# Two Greasy Turns and a Charged Rim: Designing a Binder for a Nucleotidyltransferase Domain

## The surface and its first partner

The target is a nucleotidyltransferase domain-containing protein from Chitinophagaceae, possibly one domain of a longer chain. Enzymes of this class transfer nucleotide units onto other molecules.

Target sequence: MDNRVAQIAKEYKTNLQQIYGNELAELVLFGSHARGDYHEESDIDFAIVLHSPDTRASAELIKTSPLSSRLSIKYGVAISSLPVALHKKQTSMLGVYREIRKDGITI

The site poses a mixed problem. Target helices offer greasy patches (A57, L61, I62, I73) broken up by small polar serines (S58, S65, S68, S69, S72). Beside them runs a strand, I79 to P83, whose backbone can pair with a binder strand. Charge waits at the rim: D43 is acidic, while R56, R70 and K88 are basic. A binder must bury grease, respect the serines and match the charges.

The starting binder is a 70-residue minibinder.

Starting design: MRRERLLRATLGIYDEESDRLVKEYRLTVPLEEVDDSTFQKFARAVDDSGLDPDSYYFFLHFTFFFRLRR

In silico complex, binder last:
């Protein structure tokens, strides 16, 4: 994992812990930065793993979007965020969840 | 000439089973105009979509770029 990406991930996690407290189960880096096959313009892909996310996905987007946009601006990078229920991260056989389990790096 | 920084936010709604994009919402705003209300438009779009959150996942992407102004 690139040192700059590690710095961004740590700052993201610290701020997410302030937003979510005990509800934040994990922050997982996935995608090309986790696999090591990224290029200069690659997104930094994060899964925000939550124990019991709101049934309205809009609630999680409102909570996290200001932080994600602020970090994207601060570091000059593209950030992509995926709120994920912990049970789906652990058990779903669907493509995005399998990728997170296979390649993901827990921050 | 003056450079203006713009935020582009893209919300993709994907069918979990197929990983297919079902809907996409996009906004582009000058960075100085971004505030907490900016993202409420995405929240409303998600709520108004009527899609079952257990069958879809939502992926929010932020990037920025420059535009030249006179």

Its strand residues L60 and F62 pair through their backbones with the target's S81 and I79, and its E16 forms a salt bridge with K88. Every structure and outcome below is a computed estimate, not a measurement, and would need experiments to confirm it.

## The helix patch and the pairing strand

The first variant is D36N, a swap in a binder loop. D36 only grazes the target's P66. Here's the takeaway for D36N: predicted binding holds about steady, and the best design so far remains the start. N36 makes no lasting contact with the target. The swap removes a negative charge, but with so little contact at stake, a small effect is unsurprising.

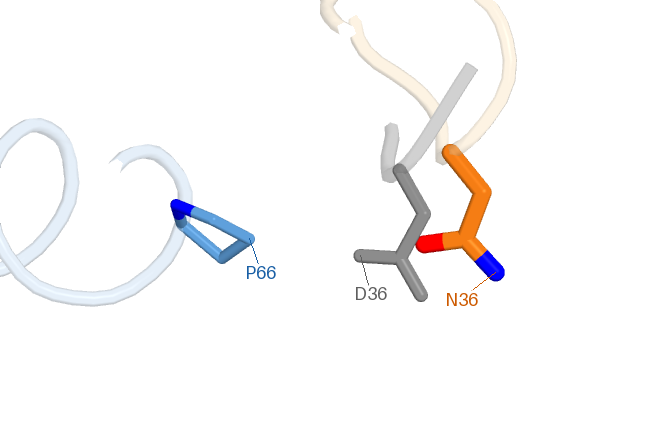
Close-up of D36N beside the target's P66, with the old side chain gray, the new one orange and target residues blue. Here and below, any dashes link polar atoms that lie close in one sampled model; the description keeps to bonds found in a majority of the models.

The next variant combines D47Y, L60N and F62W. D47 hydrogen-bonds to the target's S58; L60 lies against L61 and S65; F62 covers S65, S68 and S69. Per the model, the trio probably impairs recognition of the target severely, so it is set aside. The predicted pose is too uncertain to read contacts from. Polar N60 would suit greasy L61 poorly, which may contribute, but the three swaps cannot be separated.

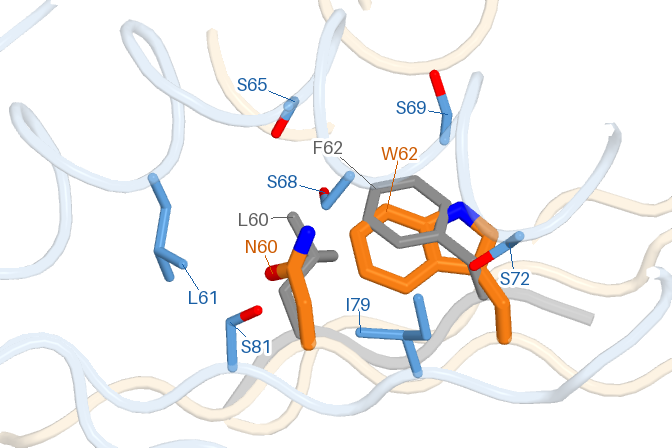
Close-up of L60N and F62W near the target's L61, S65, S68, S69, S72, I79 and S81.

Another trio starts from the same design: F39L, D47E and L60F. F39, on the binder's helix, rests on S65, P66 and S69, while D47 and L60 make the contacts just described. Once the three are introduced, the binder becomes a weaker one by prediction, and the start stays in place. L39 merely brushes S65 and S69, E47 touches S58 without the hydrogen bond, and F60 trades S65 for E60 while keeping its backbone pairing. Leucine's smaller side chain may explain the thinner contact at position 39, though not the whole result.

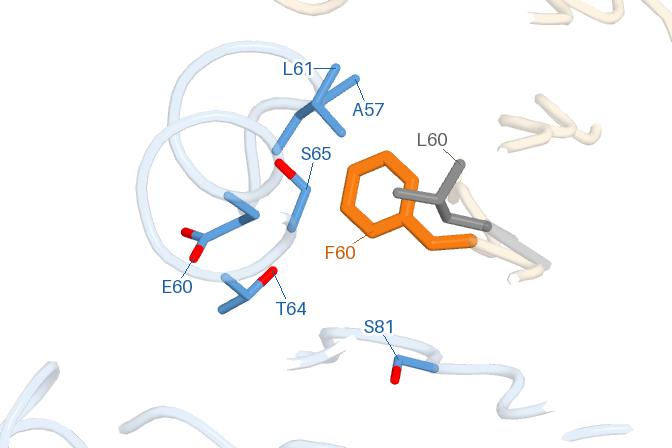
Close-up of L60F among the target's A57, E60, L61, T64, S65 and S81.

F62L now tests position 62 alone, where the phenylalanine spans S65, S68 and S69. F62L: a worse binder, the model predicts, and F62 is retained. L62 still reaches S68 and S69 and keeps the backbone pairing with I79, but it loses S65. The likely reason is size: leucine lacks the broad aromatic ring that covers all three serines.

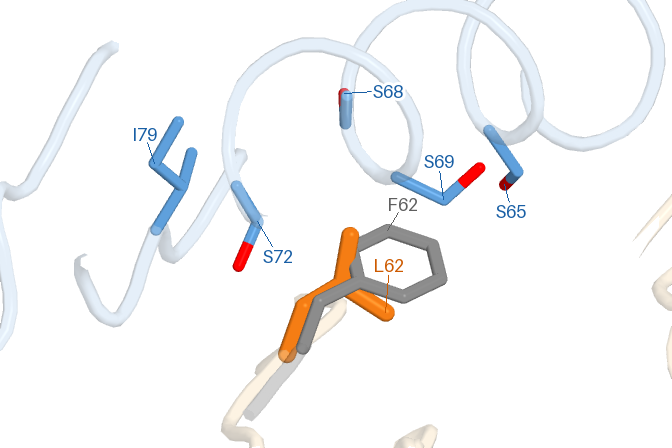
Close-up of F62L beside the target's S65, S68, S69, S72 and I79.

## The outer strand and the loops near K88

The next variant joins L7Y, E17I and P53E. L7 grazes S69, E17 leans on L94, and P53 skims T55 and K88. Here's the takeaway for this trio: predicted binding deteriorates, and the start is still the best design so far. Y7 gains S69 and I73, and E53 gains a salt bridge with R56, yet I17 nearly loses L94. Elsewhere, the binder's L11 leaves L61 and its D54 loses a backbone hydrogen bond to K88. Those losses may outweigh the gains, but no single swap can be blamed.

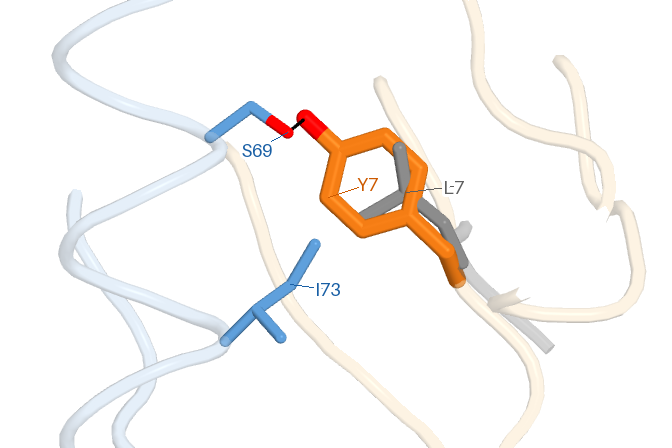
Close-up of L7Y next to the target's S69 and I73.

D19F changes a strand residue that only skims the target's G95 and V96. Per the model, D19F probably impairs recognition of the target, and D19 stays. F19 does settle against V96, but the backbone hydrogen bond from D54 to K88 disappears. Perhaps the bulky ring disturbs its surroundings; the contacts only suggest this.

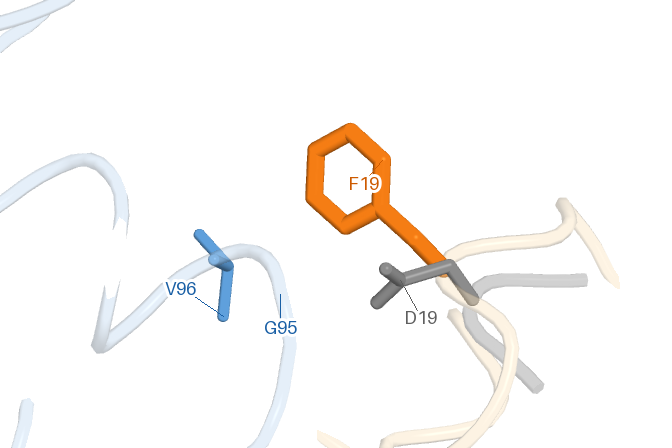
Close-up of D19F beside the target's G95 and V96.

F58G strips the side chain from a strand residue that sits against A57. Once F58G is introduced, the binder becomes a weaker binder by prediction, and the swap is dropped. G58 only brushes A57 and its neighbors, and the binder's E16 and E17 lose contacts with Y97 and L94. Glycine has no side chain with which to fill the space, the probable cause.

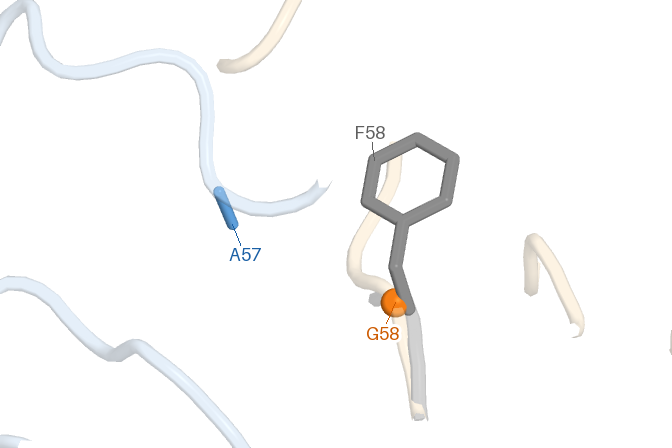
Close-up of F58G facing the target's A57.

L11H alters the binder residue resting on the target's L61. L11H: a far worse binder, according to the prediction, so L11 is kept. No reliable pose emerges, leaving no new contacts to examine. A plausible reason is polarity, since histidine is a poorer match than leucine for a greasy partner.

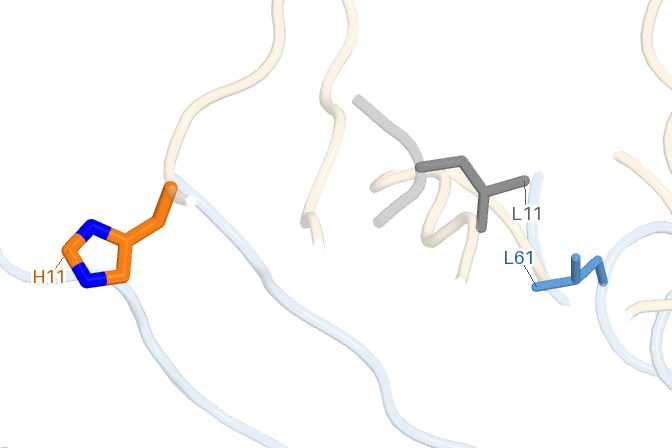
Close-up of L11H, laid onto the earlier design's pose, near the target's L61.

Y57I replaces a tyrosine that covers L82 and V96. Here's the takeaway for Y57I: predicted binding deteriorates, and the start remains in front. I57 touches L94 instead, and E16 loses both its contact and its hydrogen bond with Y97. Isoleucine is smaller and has no aromatic ring, which probably leaves this patch less well covered, despite small gains elsewhere.

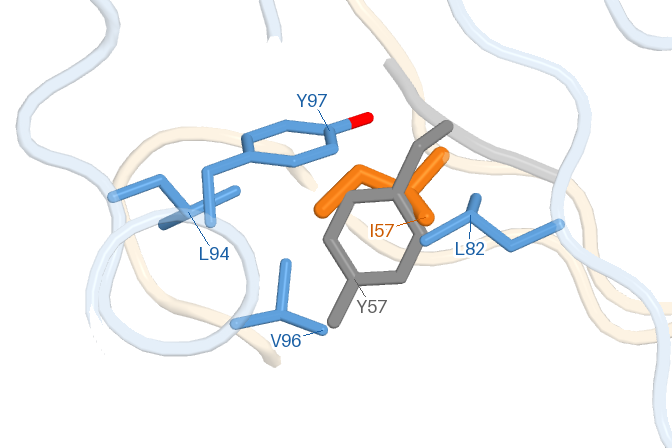
Close-up of Y57I among the target's L82, L94, V96 and Y97.

D54P changes a loop residue whose backbone hydrogen-bonds to K88. Per the model, D54P probably enhances recognition of the target, and this variant becomes the best design so far. P54 keeps the same backbone bond, while the binder's F42 gains L61 and V46 gains A57. Proline is stiffer than aspartate and might steady the loop, but the contacts do not prove it.

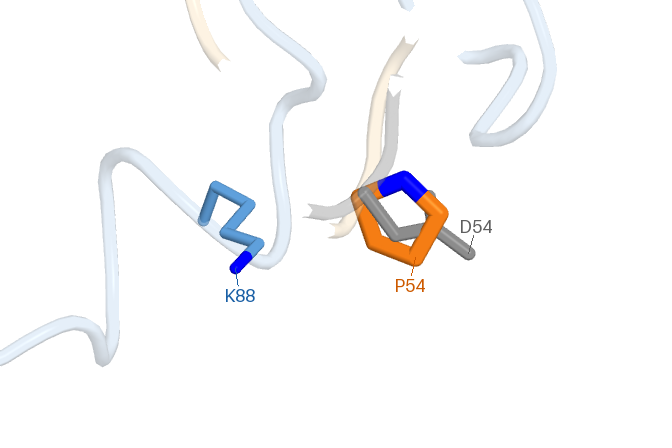
Close-up of D54P beside the target's K88.

## The loop tip, the charged corner and the central ring

Building on P54, the next variant combines D19Q, P54K and H61F. D19 now touches L94, P54 holds its backbone bond to K88, and H61 hydrogen-bonds to D43. Once these swaps are introduced, the binder becomes a much weaker binder by prediction, and the D54P design stands. The pose is too uncertain to show contacts. K54 would set a positive charge near K88, and F61 could not offer D43 a side-chain hydrogen bond; either might hurt, but neither is isolated.

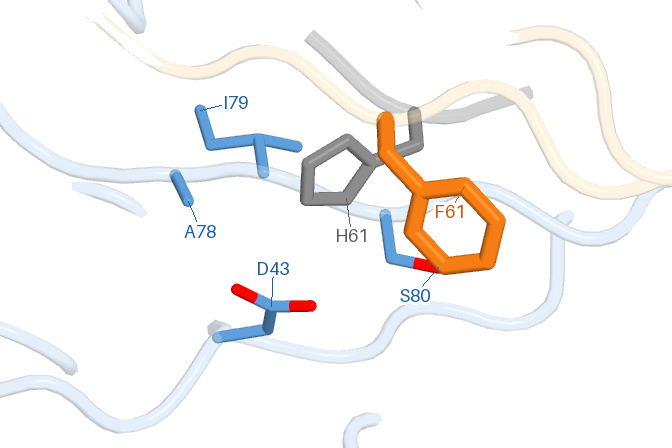
Close-up of H61F near the target's D43, A78, I79 and S80.

P53N alters the neighboring loop residue, which just skims T55. P53N: a worse binder, by the model's estimate, and P53 stays for now. N53 has no lasting contact of its own. V46 loses A57 and D47 loses its hydrogen bond to S58, while D52 gains one there. These mixed shifts do not clearly explain the result.

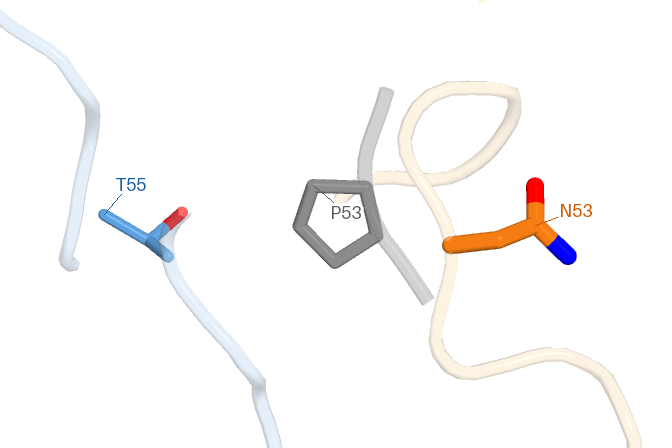
Close-up of P53N beside the target's T55.

F58M returns to the central strand, where F58 touches A57, E60 and P83. Here's the takeaway for F58M: predicted binding deteriorates, and the phenylalanine is retained. M58 keeps A57 and adds S58 and L61, but gives up E60 and P83. Methionine is greasy yet not aromatic, so the loss of the flat ring may matter; the contact changes alone are ambiguous.

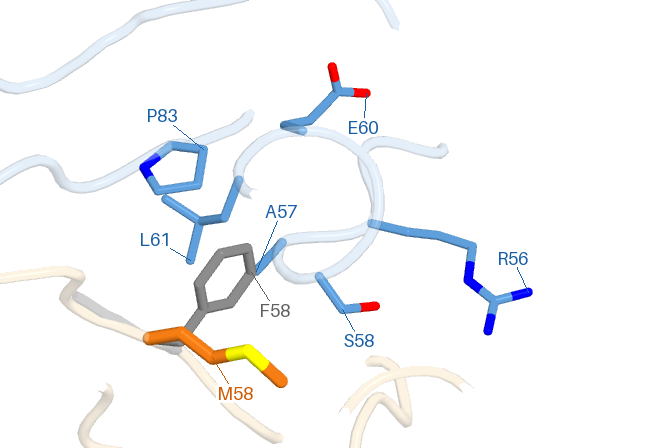
Close-up of F58M among the target's R56, A57, S58, E60, L61 and P83.

## The helix over L61 and I62

A43L enlarges a helix residue that rests on S58 and I62. Per the model, A43L probably enhances recognition of the target, and L43 joins P54 in the best design so far. The leucine keeps I62 and exchanges polar S58 for greasy L61. A larger nonpolar side chain meeting two nonpolar partners is the likely benefit.

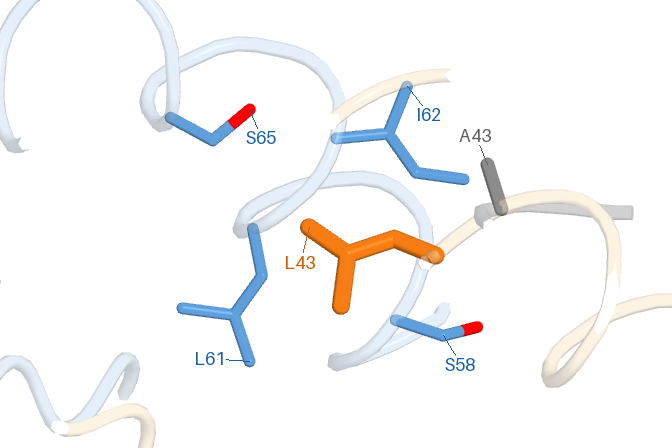
Close-up of A43L beside the target's S58, L61, I62 and S65.

## The strand from S80 to D43

The next variant unites R3L, T28I and F59T. Neither R3 nor T28 holds any lasting contact, whereas F59 touches F30, D45, S80, S81 and L82. Once all three are introduced, the binder becomes a weaker binder by prediction, and the A43L design holds its place. T59 keeps only L82, and H61 loses its hydrogen bond to S80. The smaller threonine explains the reduced contact, but not necessarily the outcome, because two other swaps came with it.

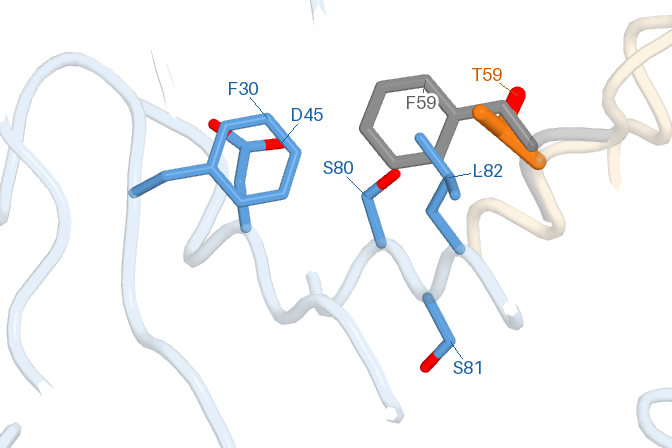
Close-up of F59T near the target's F30, D45, S80, S81 and L82.

F59T appears again, now with P53N and H61K. P53 has no steady contact here, F59 makes the broad contacts just listed, and H61 hydrogen-bonds to D43 and S80. P53N, F59T and H61K together: a better binder, the model predicts, and all three are carried forward. T59 again keeps only L82, but K61 forms a salt bridge with D43 while still touching S80. That pairing of opposite charges is a likely contributor, though the trio does not isolate it.

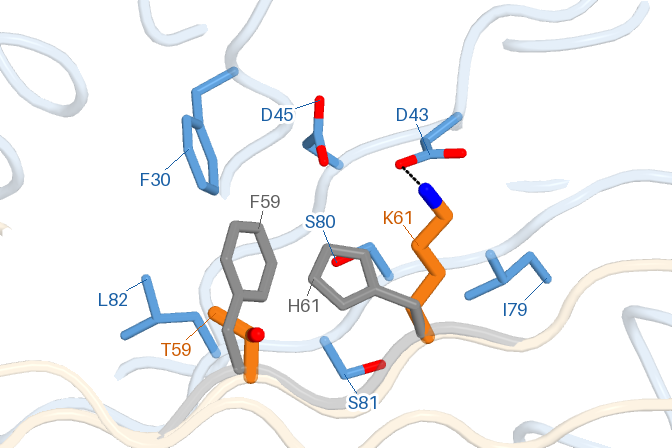
Close-up of F59T and H61K among the target's F30, D43, D45, I79, S80, S81 and L82.

Y57M revisits the tyrosine over L82 and V96. Here's the takeaway for Y57M: predicted binding deteriorates, so Y57 stays. M57 keeps V96 and reaches Y97 but leaves L82, and E16 loses its contact with Y97. As with isoleucine, the missing aromatic ring may be the reason.

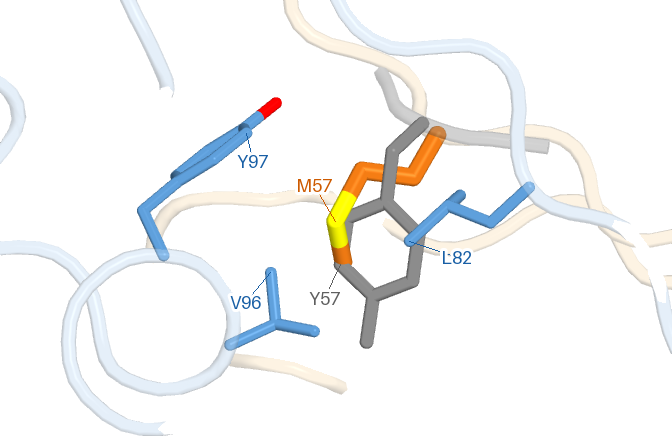
Close-up of Y57M beside the target's L82, V96 and Y97.

Another trio follows: E17W, F58V and K61L. E17 touches L94, F58 covers A57, S58 and L61, and K61 holds its salt bridge with D43. Per the model, the trio probably impairs recognition of the target badly, and none of it is kept. The pose cannot be trusted for contacts. Leucine carries no charge to answer D43, and valine is smaller than phenylalanine; both are plausible costs that remain unseparated.

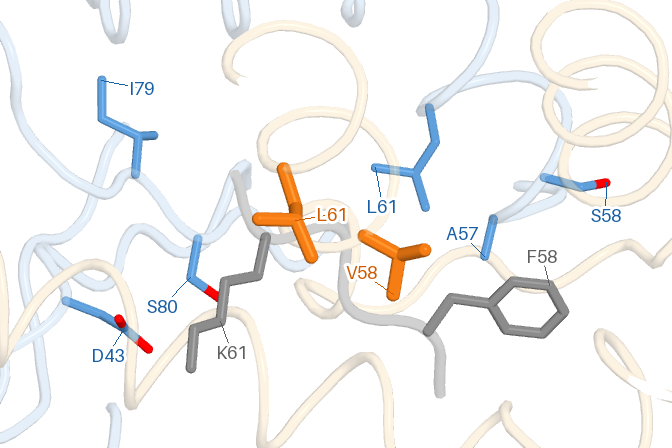
Close-up of F58V and K61L, laid onto the earlier design's pose, near the target's D43, A57, S58, L61, I79 and S80.

## The helix end and the strand's far tip

This variant brings R44Y, Y57M and F64P together. R44 touches I62, Y57 covers L82 and V96, and F64 spans S72, I73, G76 and V77. Once they are introduced, the binder becomes a tighter binder by prediction, and the three swaps enter the best design so far. Y44 keeps I62, M57 keeps only V96, and P64 keeps G76 and V77. Elsewhere, L7 regains S69 and D52 hydrogen-bonds to the backbone of S58. Y57M did worse alone, so its companions or their combination probably compensate, but the contacts do not show how.

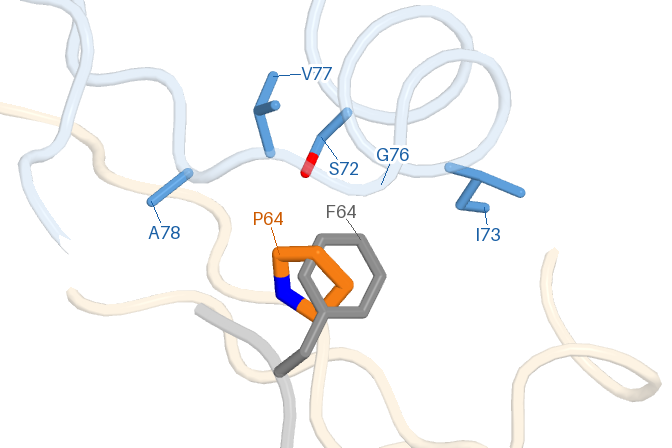
Close-up of F64P among the target's S72, I73, G76, V77 and A78.

That variant is the overall best, and its predicted binding is far better than the start's.

Final design: MRRERLLRATLGIYDEESDRLVKEYRLTVPLEEVDDSTFQKFLYAVDDSGLDNPSYMFTLKFTPFFRLRR

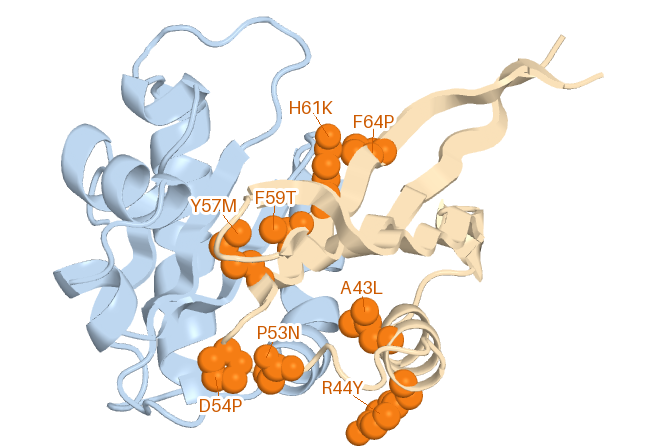
The whole final complex, with the target pale blue, the binder pale orange and the side chains that differ from the start shown as orange spheres.

## What this target wants from a binder

The predictions favor a greasy core. Binder positions 11, 43, 58, 60 and 62 face the target's helix patch, and leucine at 11 and 43 and phenylalanine at 58 and 62 have the clearest support from single swaps. Histidine at 11, glycine or methionine at 58, and leucine at 62 all fare worse. L60 is probably worth keeping too, though its replacements were tried only in company.

At the rim, charge should answer charge. Lysine at 61 suits acidic D43, while phenylalanine and leucine there appear only in failing trios. In the final model, the binder's E16 pairs with K88, D52 with R56 and D36 with R70. D36N was neutral in the start, so that last pairing is not a proven need.

In the loop, proline at 54 is favored, and lysine there, near K88, is a doubtful choice. Phenylalanine at 19 is best avoided. Other positions depend on context: asparagine at 53 and methionine at 57 each do worse alone yet sit in winning trios, and threonine at 59 appears in both a losing and a winning one. The predictions favor testing such swaps in the background where they will be used.